Designing a nanobody against a RelE/ParE family toxin

A glutamate on one helix of the target, a type II toxin-antitoxin RelE/ParE family toxin from Pseudomonadota, faces the starting nanobody's CDR2 loop. Every structure and binding effect described here is computed, not measured.

Target sequence: MSRVFKTRYFSRWMRKTALTDPALCAAVEEMRCGLVDADLGGGVVKKRVALPGRGKSGGARTLVATRLGNRWFFVFGFEKSARANISAVELEALQALASQLLARTPAQLNKAVEDGFLQEICHERQDPHQTSRQESDP

Starting nanobody: QVQLQESGGGLVQPGGSLRLSCAASGSIFSGDLFGWYRQAPGKQRELVAAITRKGTTTYADSVKGRFTISRDNAKNTVYLQMNSLKPEDTAVYYCTANDFLYDKEYWGQGTQVTVSS

Modelled complex:
Amino acid sequence: MSRVFKTRYFSRWMRKTALTDPALCAAVEEMRCGLVDADLGGGVVKKRVALPGRGKSGGARTLVATRLGNRWFFVFGFEKSARANISAVELEALQALASQLLARTPAQLNKAVEDGFLQEICHERQDPHQTSRQESDP
Amino acid sequence: QVQLQESGGGLVQPGGSLRLSCAASGSIFSGDLFGWYRQAPGKQRELVAAITRKGTTTYADSVKGRFTISRDNAKNTVYLQMNSLKPEDTAVYYCTANDFLYDKEYWGQGTQVTVSS
Repeated sequence: MSRVFKTRYFSRWMRKTALTDPALCAAVEEMRCGLVDADLGGGVVKKRVALPGRGKSGGARTLVATRLGNRWFFVFGFEKSARANISAVELEALQALASQLLARTPAQLNKAVEDGFLQEICHERQDPHQTSRQESDP
Repeated sequence: QVQLQESGGGLVQPGGSLRLSCAASGSIFSGDLFGWYRQAPGKQRELVAAITRKGTTTYADSVKGRFTISRDNAKNTVYLQMNSLKPEDTAVYYCTANDFLYDKEYWGQGTQVTVSS
């Protein structure tokens, strides 16, 4: 069960695109199987995400903070038509951000979501009528 | 309110030098990326140089070898040393700061650099 997030910067950029959260979630499942477009080091991978109605090369490029485990943060994105690639200084800044994000505890992540700095997505299908059945009571 | 303040612009002869300064508040100075952009009259704004917290730099091809960006963490200040200035370097120079997590982008008000006889 992976936890998947978007930063505020990514979410603002994403609203200007045809990307959808389901497309990001599908991209995470591909990355879990080793399908990344580049490992840029420092906890940052590059992943192309297809846009609806676009050809193979018409997708968006995303940068994702992850150690290829159970946490995934979409931190940056661009379309090929707008720029060819990320600059070295942008990558280093995003690697520093990735280190910070990947070091956060679950409570710190929950707080960031409550404060609106992260948006959690890709919630697995859960029973809408769910109750707290797993109790910590002795 | 002014959160980035440029200084050091002015008139200089071709071949001369200027040093631009950009003072930032501590919270902004702790951000991810600082840069200098310039805009000549009738031209689009262009990146001149950028620097990260760790000191990694990048430069536009037109200024490589002539300009140096640096930072002084004790003074919360970023500098642009401009050497071997040419008339085509004439522009308003803007200091910028970016924070990718909180989606913040800051710009100074600009400082004029004029390279002319």

That glutamate is Glu92, numbering sequentially along each chain rather than by an antibody scheme. The nanobody's CDR3 lies against the same helix and the target's Arg8, Tyr9, Arg12 and Phe117. Below, substituted residues are the binder's and the residues they touch are the target's. Each design is built from and compared with the template, the best design so far.

Q: Asp32 in CDR1 has no steady contact, and Thr56 in CDR2 hydrogen-bonds to Glu92. Is predicted binding preserved with Asp32 to Asn and Thr56 to Ser?

A: No, it's reduced. The complex cannot be modelled reliably, so the cause stays open.

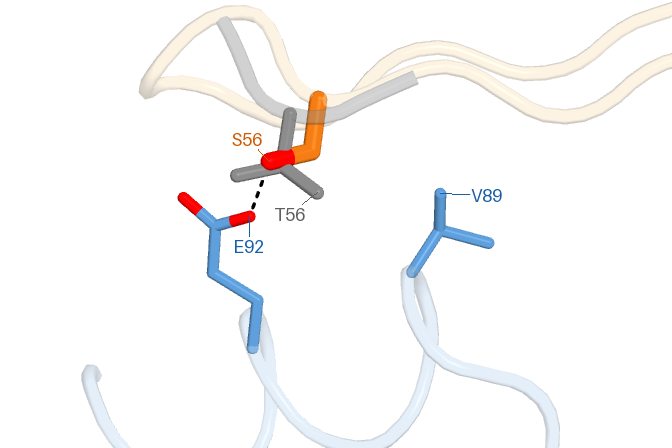
Thr56 to Ser, with the old side chain gray, the new one orange, and target Val89 and Glu92 blue. Only one of the repeated predictions is pictured each time, with dashes for its possible hydrogen bonds; the text follows the consensus of the predictions, so the two can differ.

Q: In CDR2, Lys54 touches Glu92 and Thr58 touches Val89, while CDR3's Tyr102 rests on Phe117. Is my colleague right that Lys54 to Arg, Thr58 to Glu and Tyr102 to Arg weaken predicted binding?

A: No, it strengthens, and this becomes the template. Those contacts persist, and Glu58 adds a hydrogen bond to Ser87, one possible contributor.

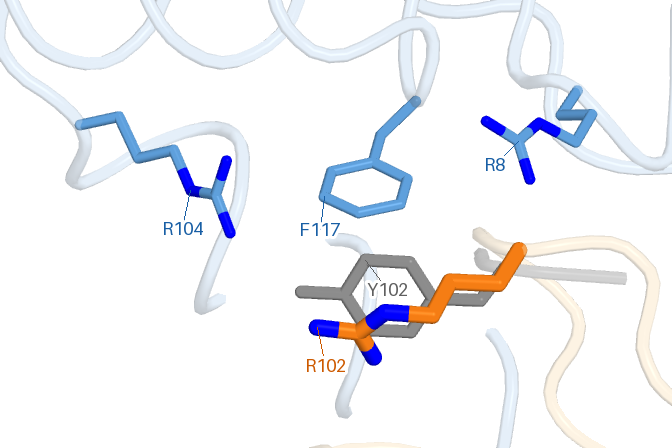
Tyr102 to Arg, with target Arg8, Arg104 and Phe117.

Q: Thr56 bonds to Glu92. In CDR3, Phe100 touches Tyr9, Ala93 and Leu94, and Leu101 touches Thr7, Leu97, Phe117 and Leu118. Might Thr56 to Pro, Phe100 to Leu and Leu101 to Pro make a weaker binder?

A: Yes, a far weaker one in the prediction, with no dependable placement. The prolines may distort both loops.

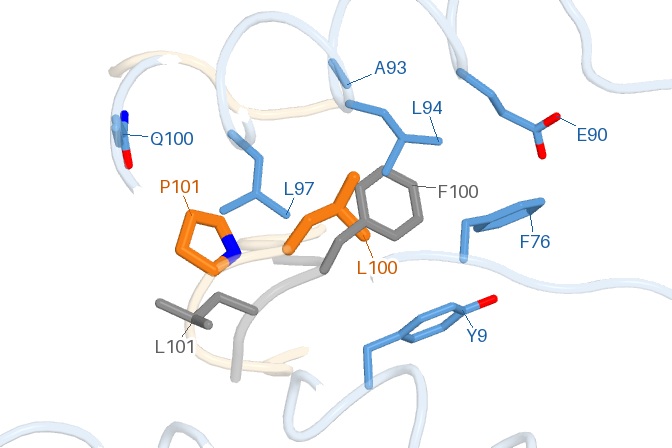
Leu101 to Pro and Phe100 to Leu, with target Tyr9, Leu94 and Leu97.

Q: Asp32 grazes Ala93, and Leu101 spans Thr7, Leu97, Phe117 and Leu118. Does modelled binding hold with Asp32 to Thr and Leu101 to Val?

A: No, it falls. Thr32 has no steady partner and Val101 reaches only Leu97. Lost hydrophobic contact probably outweighs new polar links from binder Ser30 to Gln100 and binder Arg54 to Glu92.

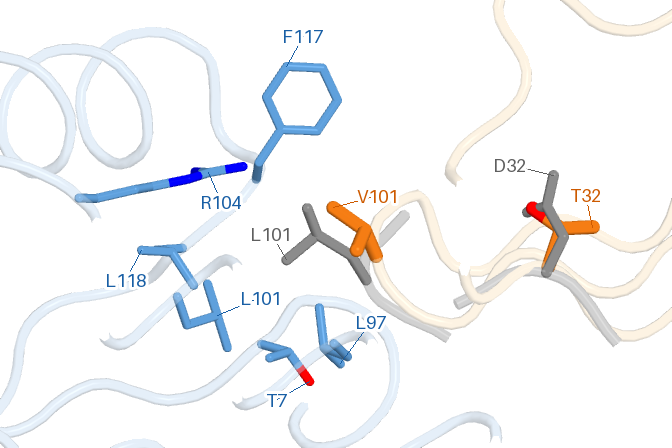
Leu101 to Val and Asp32 to Thr, with target Leu97, Phe117 and Leu118.

Q: Thr56 bonds to Glu92, and Phe100 meets Tyr9, Ala93 and Leu94. Is it true that Thr56 to Arg with Phe100 to Leu gives poorer predicted binding?

A: No, it improves, and both are kept. Arg56 lies along Ala88 and Val89 and forms a salt bridge with Glu92, while Leu100 retains Ala93 and Leu94. The charge pairing plausibly helps, though it is not tested alone.

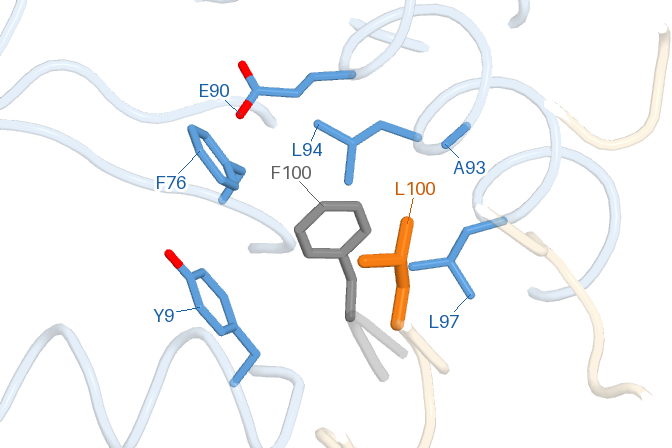
Phe100 to Leu, with target Tyr9, Ala93 and Leu94.

Q: Glu58 engages Ser87 and Val89, and Leu100 sits on Ala93 and Leu94. Could you tell me if Glu58 to Met with Leu100 to Val weakens computed binding?

A: Yes, greatly, and the binding geometry becomes uncertain. Methionine may forfeit the Ser87 hydrogen bond, and valine may be too short.

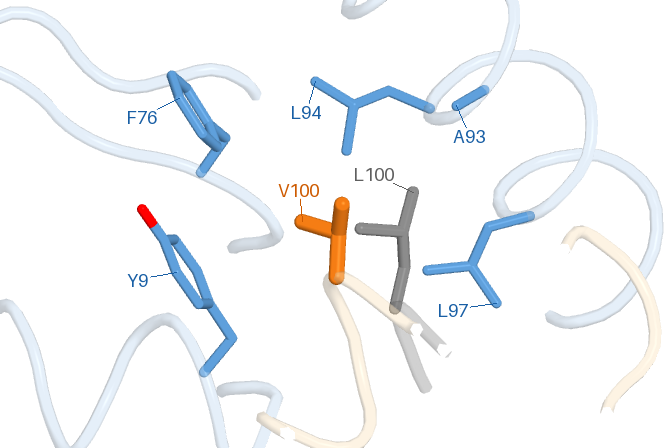
Leu100 to Val, with target Ala93 and Leu94.

Q: Ser30 in CDR1 has no stable contact, whereas Leu100 touches Ala93 and Leu94. Is predicted binding maintained with Ser30 to Glu and Leu100 to Gly?

A: No, it drops sharply, and no convincing arrangement emerges. Glycine removes a hydrophobic side chain and may loosen CDR3.

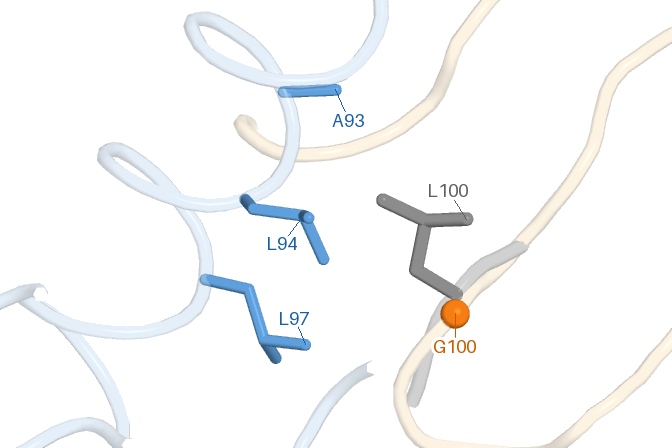
Leu100 to Gly, with target Ala93, Leu94 and Leu97.

Q: Gly55 in CDR2 brushes Glu92, and Arg102 leans on Phe117. My colleague expects poorer binding from Gly55 to Asp with Arg102 to Phe. Do you agree?

A: Yes, it is predicted to be far poorer. Phe102 still meets Phe117, and Asp55 makes no steady contact. Adding negative charge near Glu92, losing the arginine, or both could be responsible.

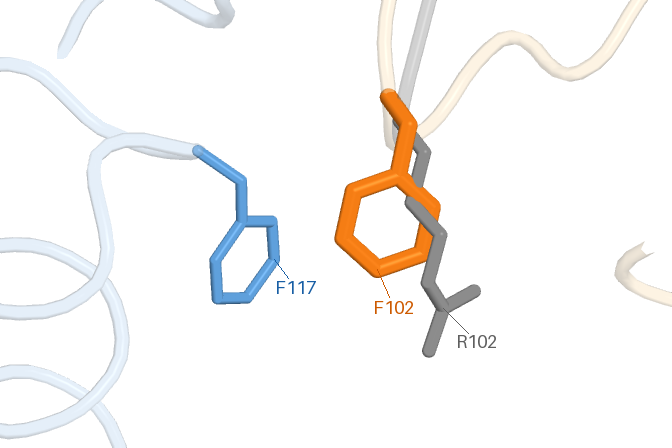
Arg102 to Phe, with target Phe117.

Q: Arg54 and Gly55 only skim Glu92. I wonder, do Arg54 to Asp and Gly55 to Asn weaken modelled binding?

A: Yes, severely. Asn55 finds no lasting partner, and Asp54 puts a negative charge beside Glu92, which suggests repulsion.

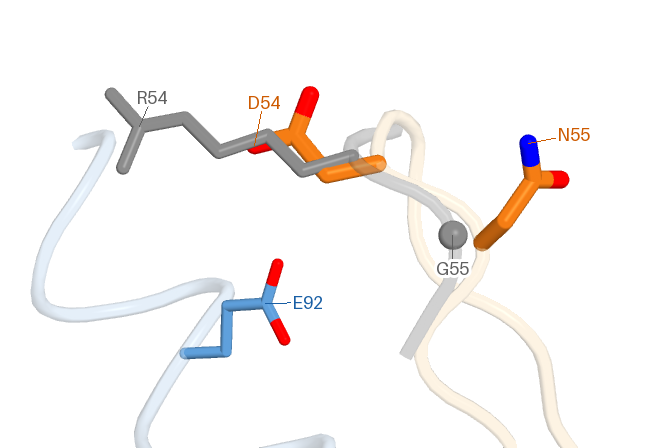
Arg54 to Asp and Gly55 to Asn, with target Glu92.

Q: Leu100 rests against Ala93 and Leu94. Is predicted binding preserved with Leu100 to Tyr?

A: No, it's reduced. Tyr100 keeps both partners and adds Tyr9 and Phe76, so contacts alone do not explain the loss. Its bulk or polar hydroxyl may suit this hydrophobic spot poorly.

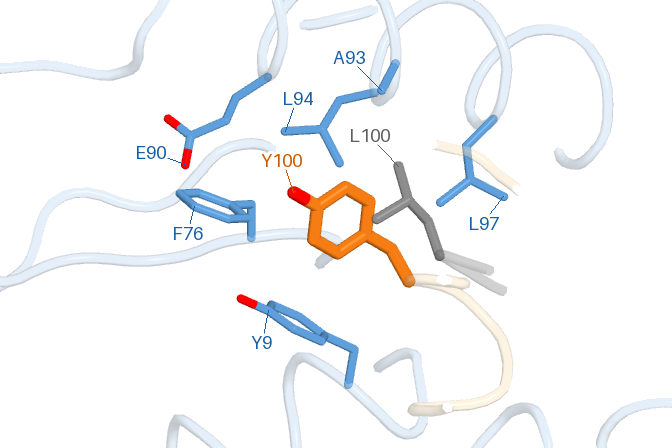
Leu100 to Tyr, with target Tyr9, Phe76, Ala93 and Leu94.

Q: Gly31 in CDR1 lacks a steady contact, and Ala50 in CDR2 just reaches Val89. Is it true that Gly31 to Phe with Ala50 to Val lowers computed affinity?

A: No, it is comparable, and the template stays. Val50 settles against Val89 while binder Leu33 shifts from Val89 to Ala93, perhaps merely trading contacts.

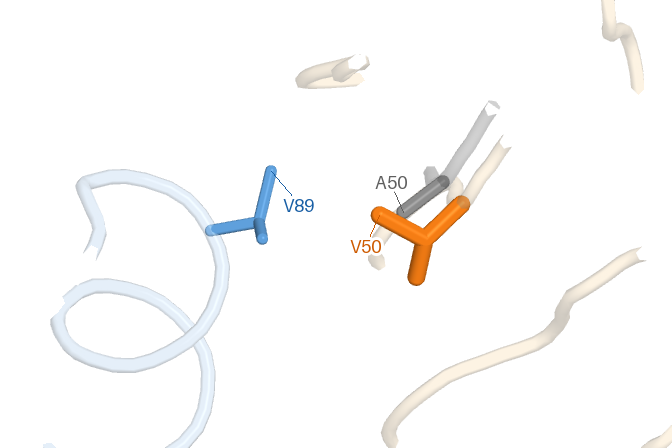
Ala50 to Val, with target Val89.

Q: Gly31 has no regular partner, and Leu101 now touches Leu97 and Phe117. Would Gly31 to Leu with Leu101 to Phe make a weaker binder?

A: Not weaker; it is predicted to be stronger, and becomes the template. Phe101 contacts the target's Leu97, Leu101, Arg104, Ala112, Phe117 and Leu118. Leu31 makes no steady contact, so filling this largely hydrophobic pocket is the likelier explanation.

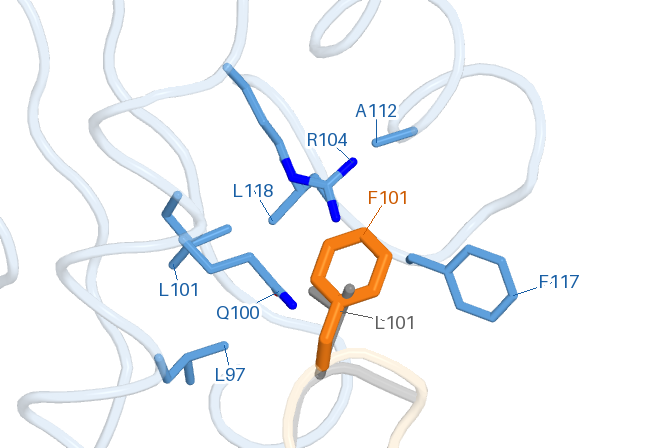
Binder Leu101 to Phe, with target Leu97, Leu101, Ala112 and Phe117.

Q: Thr52 in CDR2 touches Val89 and hydrogen-bonds to Glu92, while Arg56 covers Ala88 and Val89 and pairs with Glu92. Does predicted binding hold with Thr52 to Leu and Arg56 to Val?

A: No, it falls steeply, leaving no trustworthy model. Neither new side chain can bond to the glutamate, a likely cause.

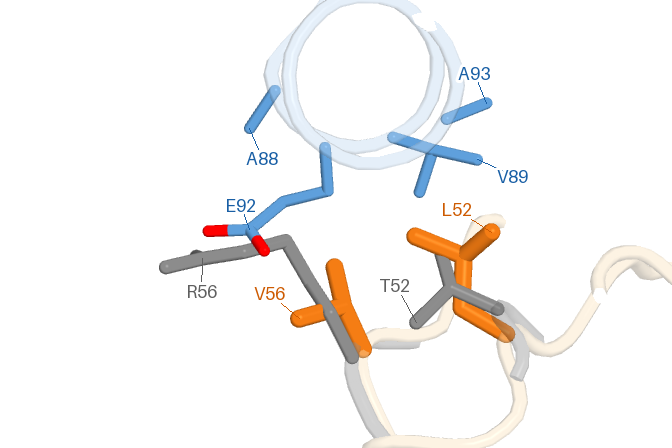
Thr52 to Leu and Arg56 to Val, with target Ala88, Val89 and Glu92.

Q: Leu100 touches Ala93, and Phe101 fills the pocket by Leu97 and Phe117. Is my colleague right to expect poorer binding from Leu100 to Asn with Phe101 to Thr?

A: Yes, much poorer by prediction, with the nanobody's position unresolved. Small polar side chains probably match this hydrophobic surface badly.

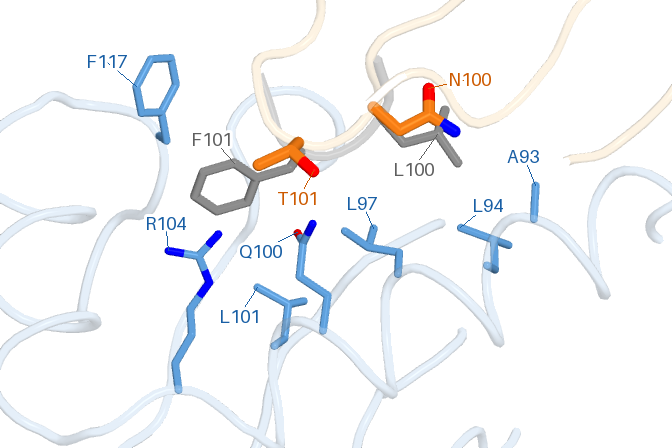
Phe101 to Thr and Leu100 to Asn, laid onto the template's pose, with target Ala93, Leu97 and Phe117.

Q: Asp32 grazes Ala93, Phe101 occupies its pocket, and Arg102 touches Phe117 while its backbone bonds to Arg8. Might Asp32 to Ser, Phe101 to Gly and Arg102 to Leu weaken modelled binding?

A: Yes, greatly. Ser32 meets Ala93, the Gly101 backbone bonds to Thr7, and Leu102 moves onto Thr7 and Leu97. This rearrangement apparently cannot replace the lost ring and arginine.

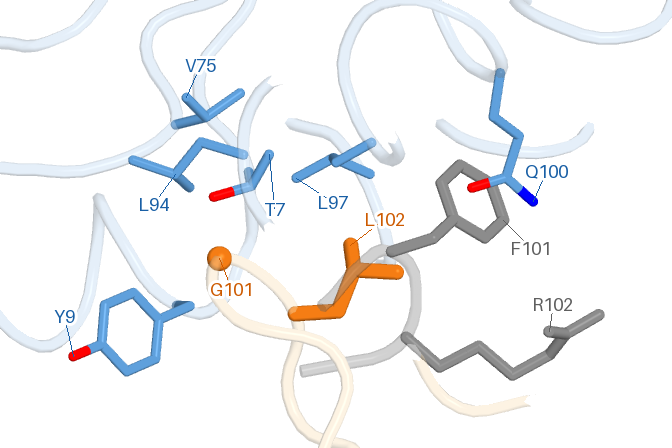
Phe101 to Gly and Arg102 to Leu, with the template laid onto the new pose near target Thr7 and Leu97.

Q: Arg102 contacts Phe117 and Arg8. Is predicted binding preserved with Arg102 to Gly alone?

A: No, it's greatly reduced. The backbone bond to Arg8 survives, but this position loses Phe117, and binder Phe101 loses Ala112. The arginine side chain may both cover Phe117 and steady its neighbor.

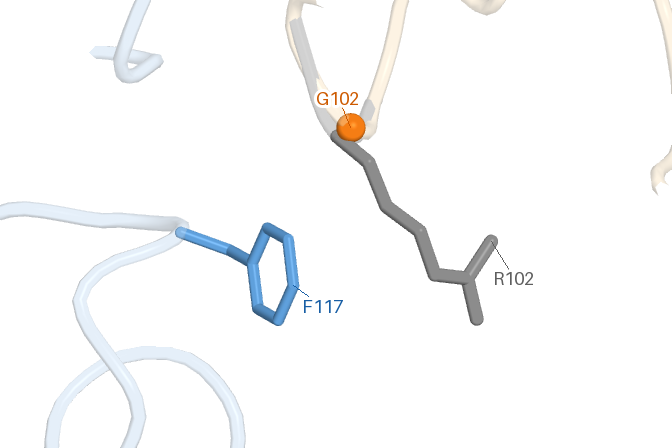
Arg102 to Gly, with target Phe117.

Q: Ser30 has no stable contact. Is it true that Ser30 to Glu alone worsens computed binding?

A: No, it improves, and the substitution is kept. Glu30 has no steady partner either, though binder Asp32 gains Ala96, so the contacts offer little explanation. The earlier loss with Glu30 and Gly100 together probably came from the glycine.

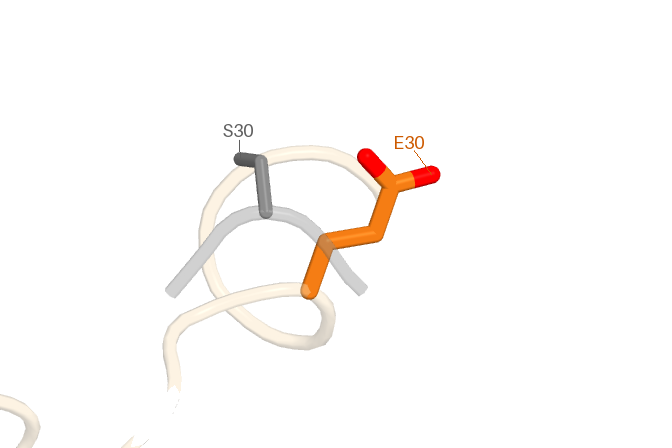
Ser30 to Glu, with no target residue close enough to draw.

Q: Leu100 touches Ala93, and Phe101 reaches across its pocket to Ala112. Could you tell me if Leu100 to Phe with Phe101 to Leu weakens predicted binding?

A: Yes, it does. Phe100 adds Tyr9 and Leu94, but the new leucine misses target Leu101, Arg104, Ala112 and Leu118, and binder Arg102 nears the like-charged Arg104. The ring seems more useful at position 101.

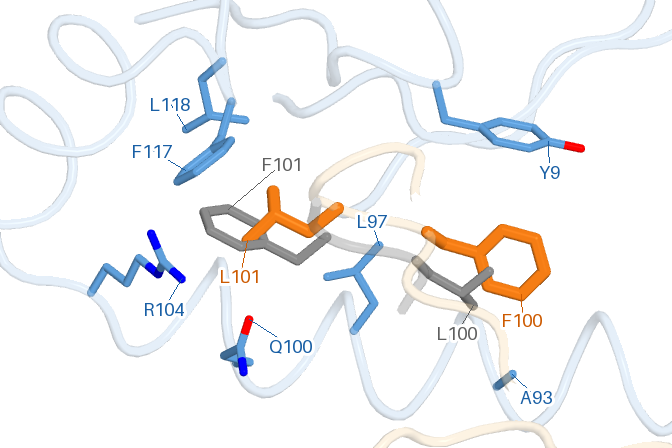
Phe101 to Leu and Leu100 to Phe, with target Tyr9, Leu97, Arg104 and Phe117.

The best design carries Glu30, Leu31, Arg54, Arg56, Glu58, Leu100, Phe101 and Arg102. It is predicted to bind far better than the start, with a confidently modelled interface.

Final nanobody: QVQLQESGGGLVQPGGSLRLSCAASGSIFELDLFGWYRQAPGKQRELVAAITRRGRTEYADSVKGRFTISRDNAKNTVYLQMNSLKPEDTAVYYCTANDLFRDKEYWGQGTQVTVSS

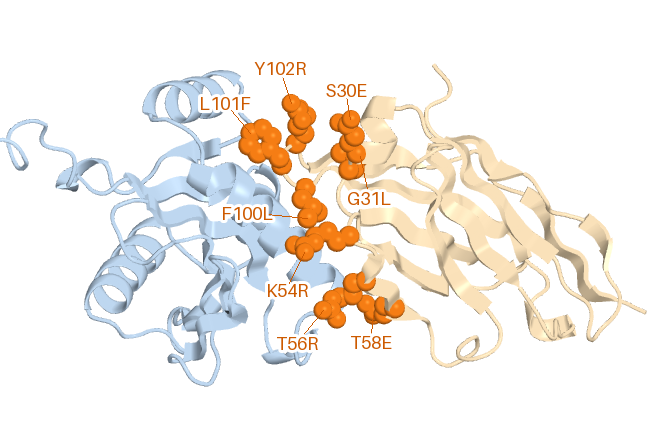
The final complex, with the target pale blue, the binder pale orange, and side chains that differ from the start as orange spheres.

In CDR2, the predictions favor polar partners around the target's Ser87 to Glu92 stretch: Thr52 hydrogen-bonding to Glu92, Arg56 pairing with its charge, and Glu58 bonding to Ser87, all resting against Val89. In CDR3, they favor a medium-sized hydrophobic Leu100 on Ala93, an aromatic Phe101 in the pocket by Leu97, and a long Arg102 over Phe117. Binder Asp103, never varied, keeps a salt bridge to target Arg12, and Glu30 in CDR1 appears to help indirectly.

The predictions disfavor tyrosine at binder position 100 and glycine at 102. On evidence from combined substitutions, they also disfavor acidic residues at 54 and 55, nonpolar replacements at 52 and 56, prolines in the contact loops, and small or polar side chains at 100 and 101.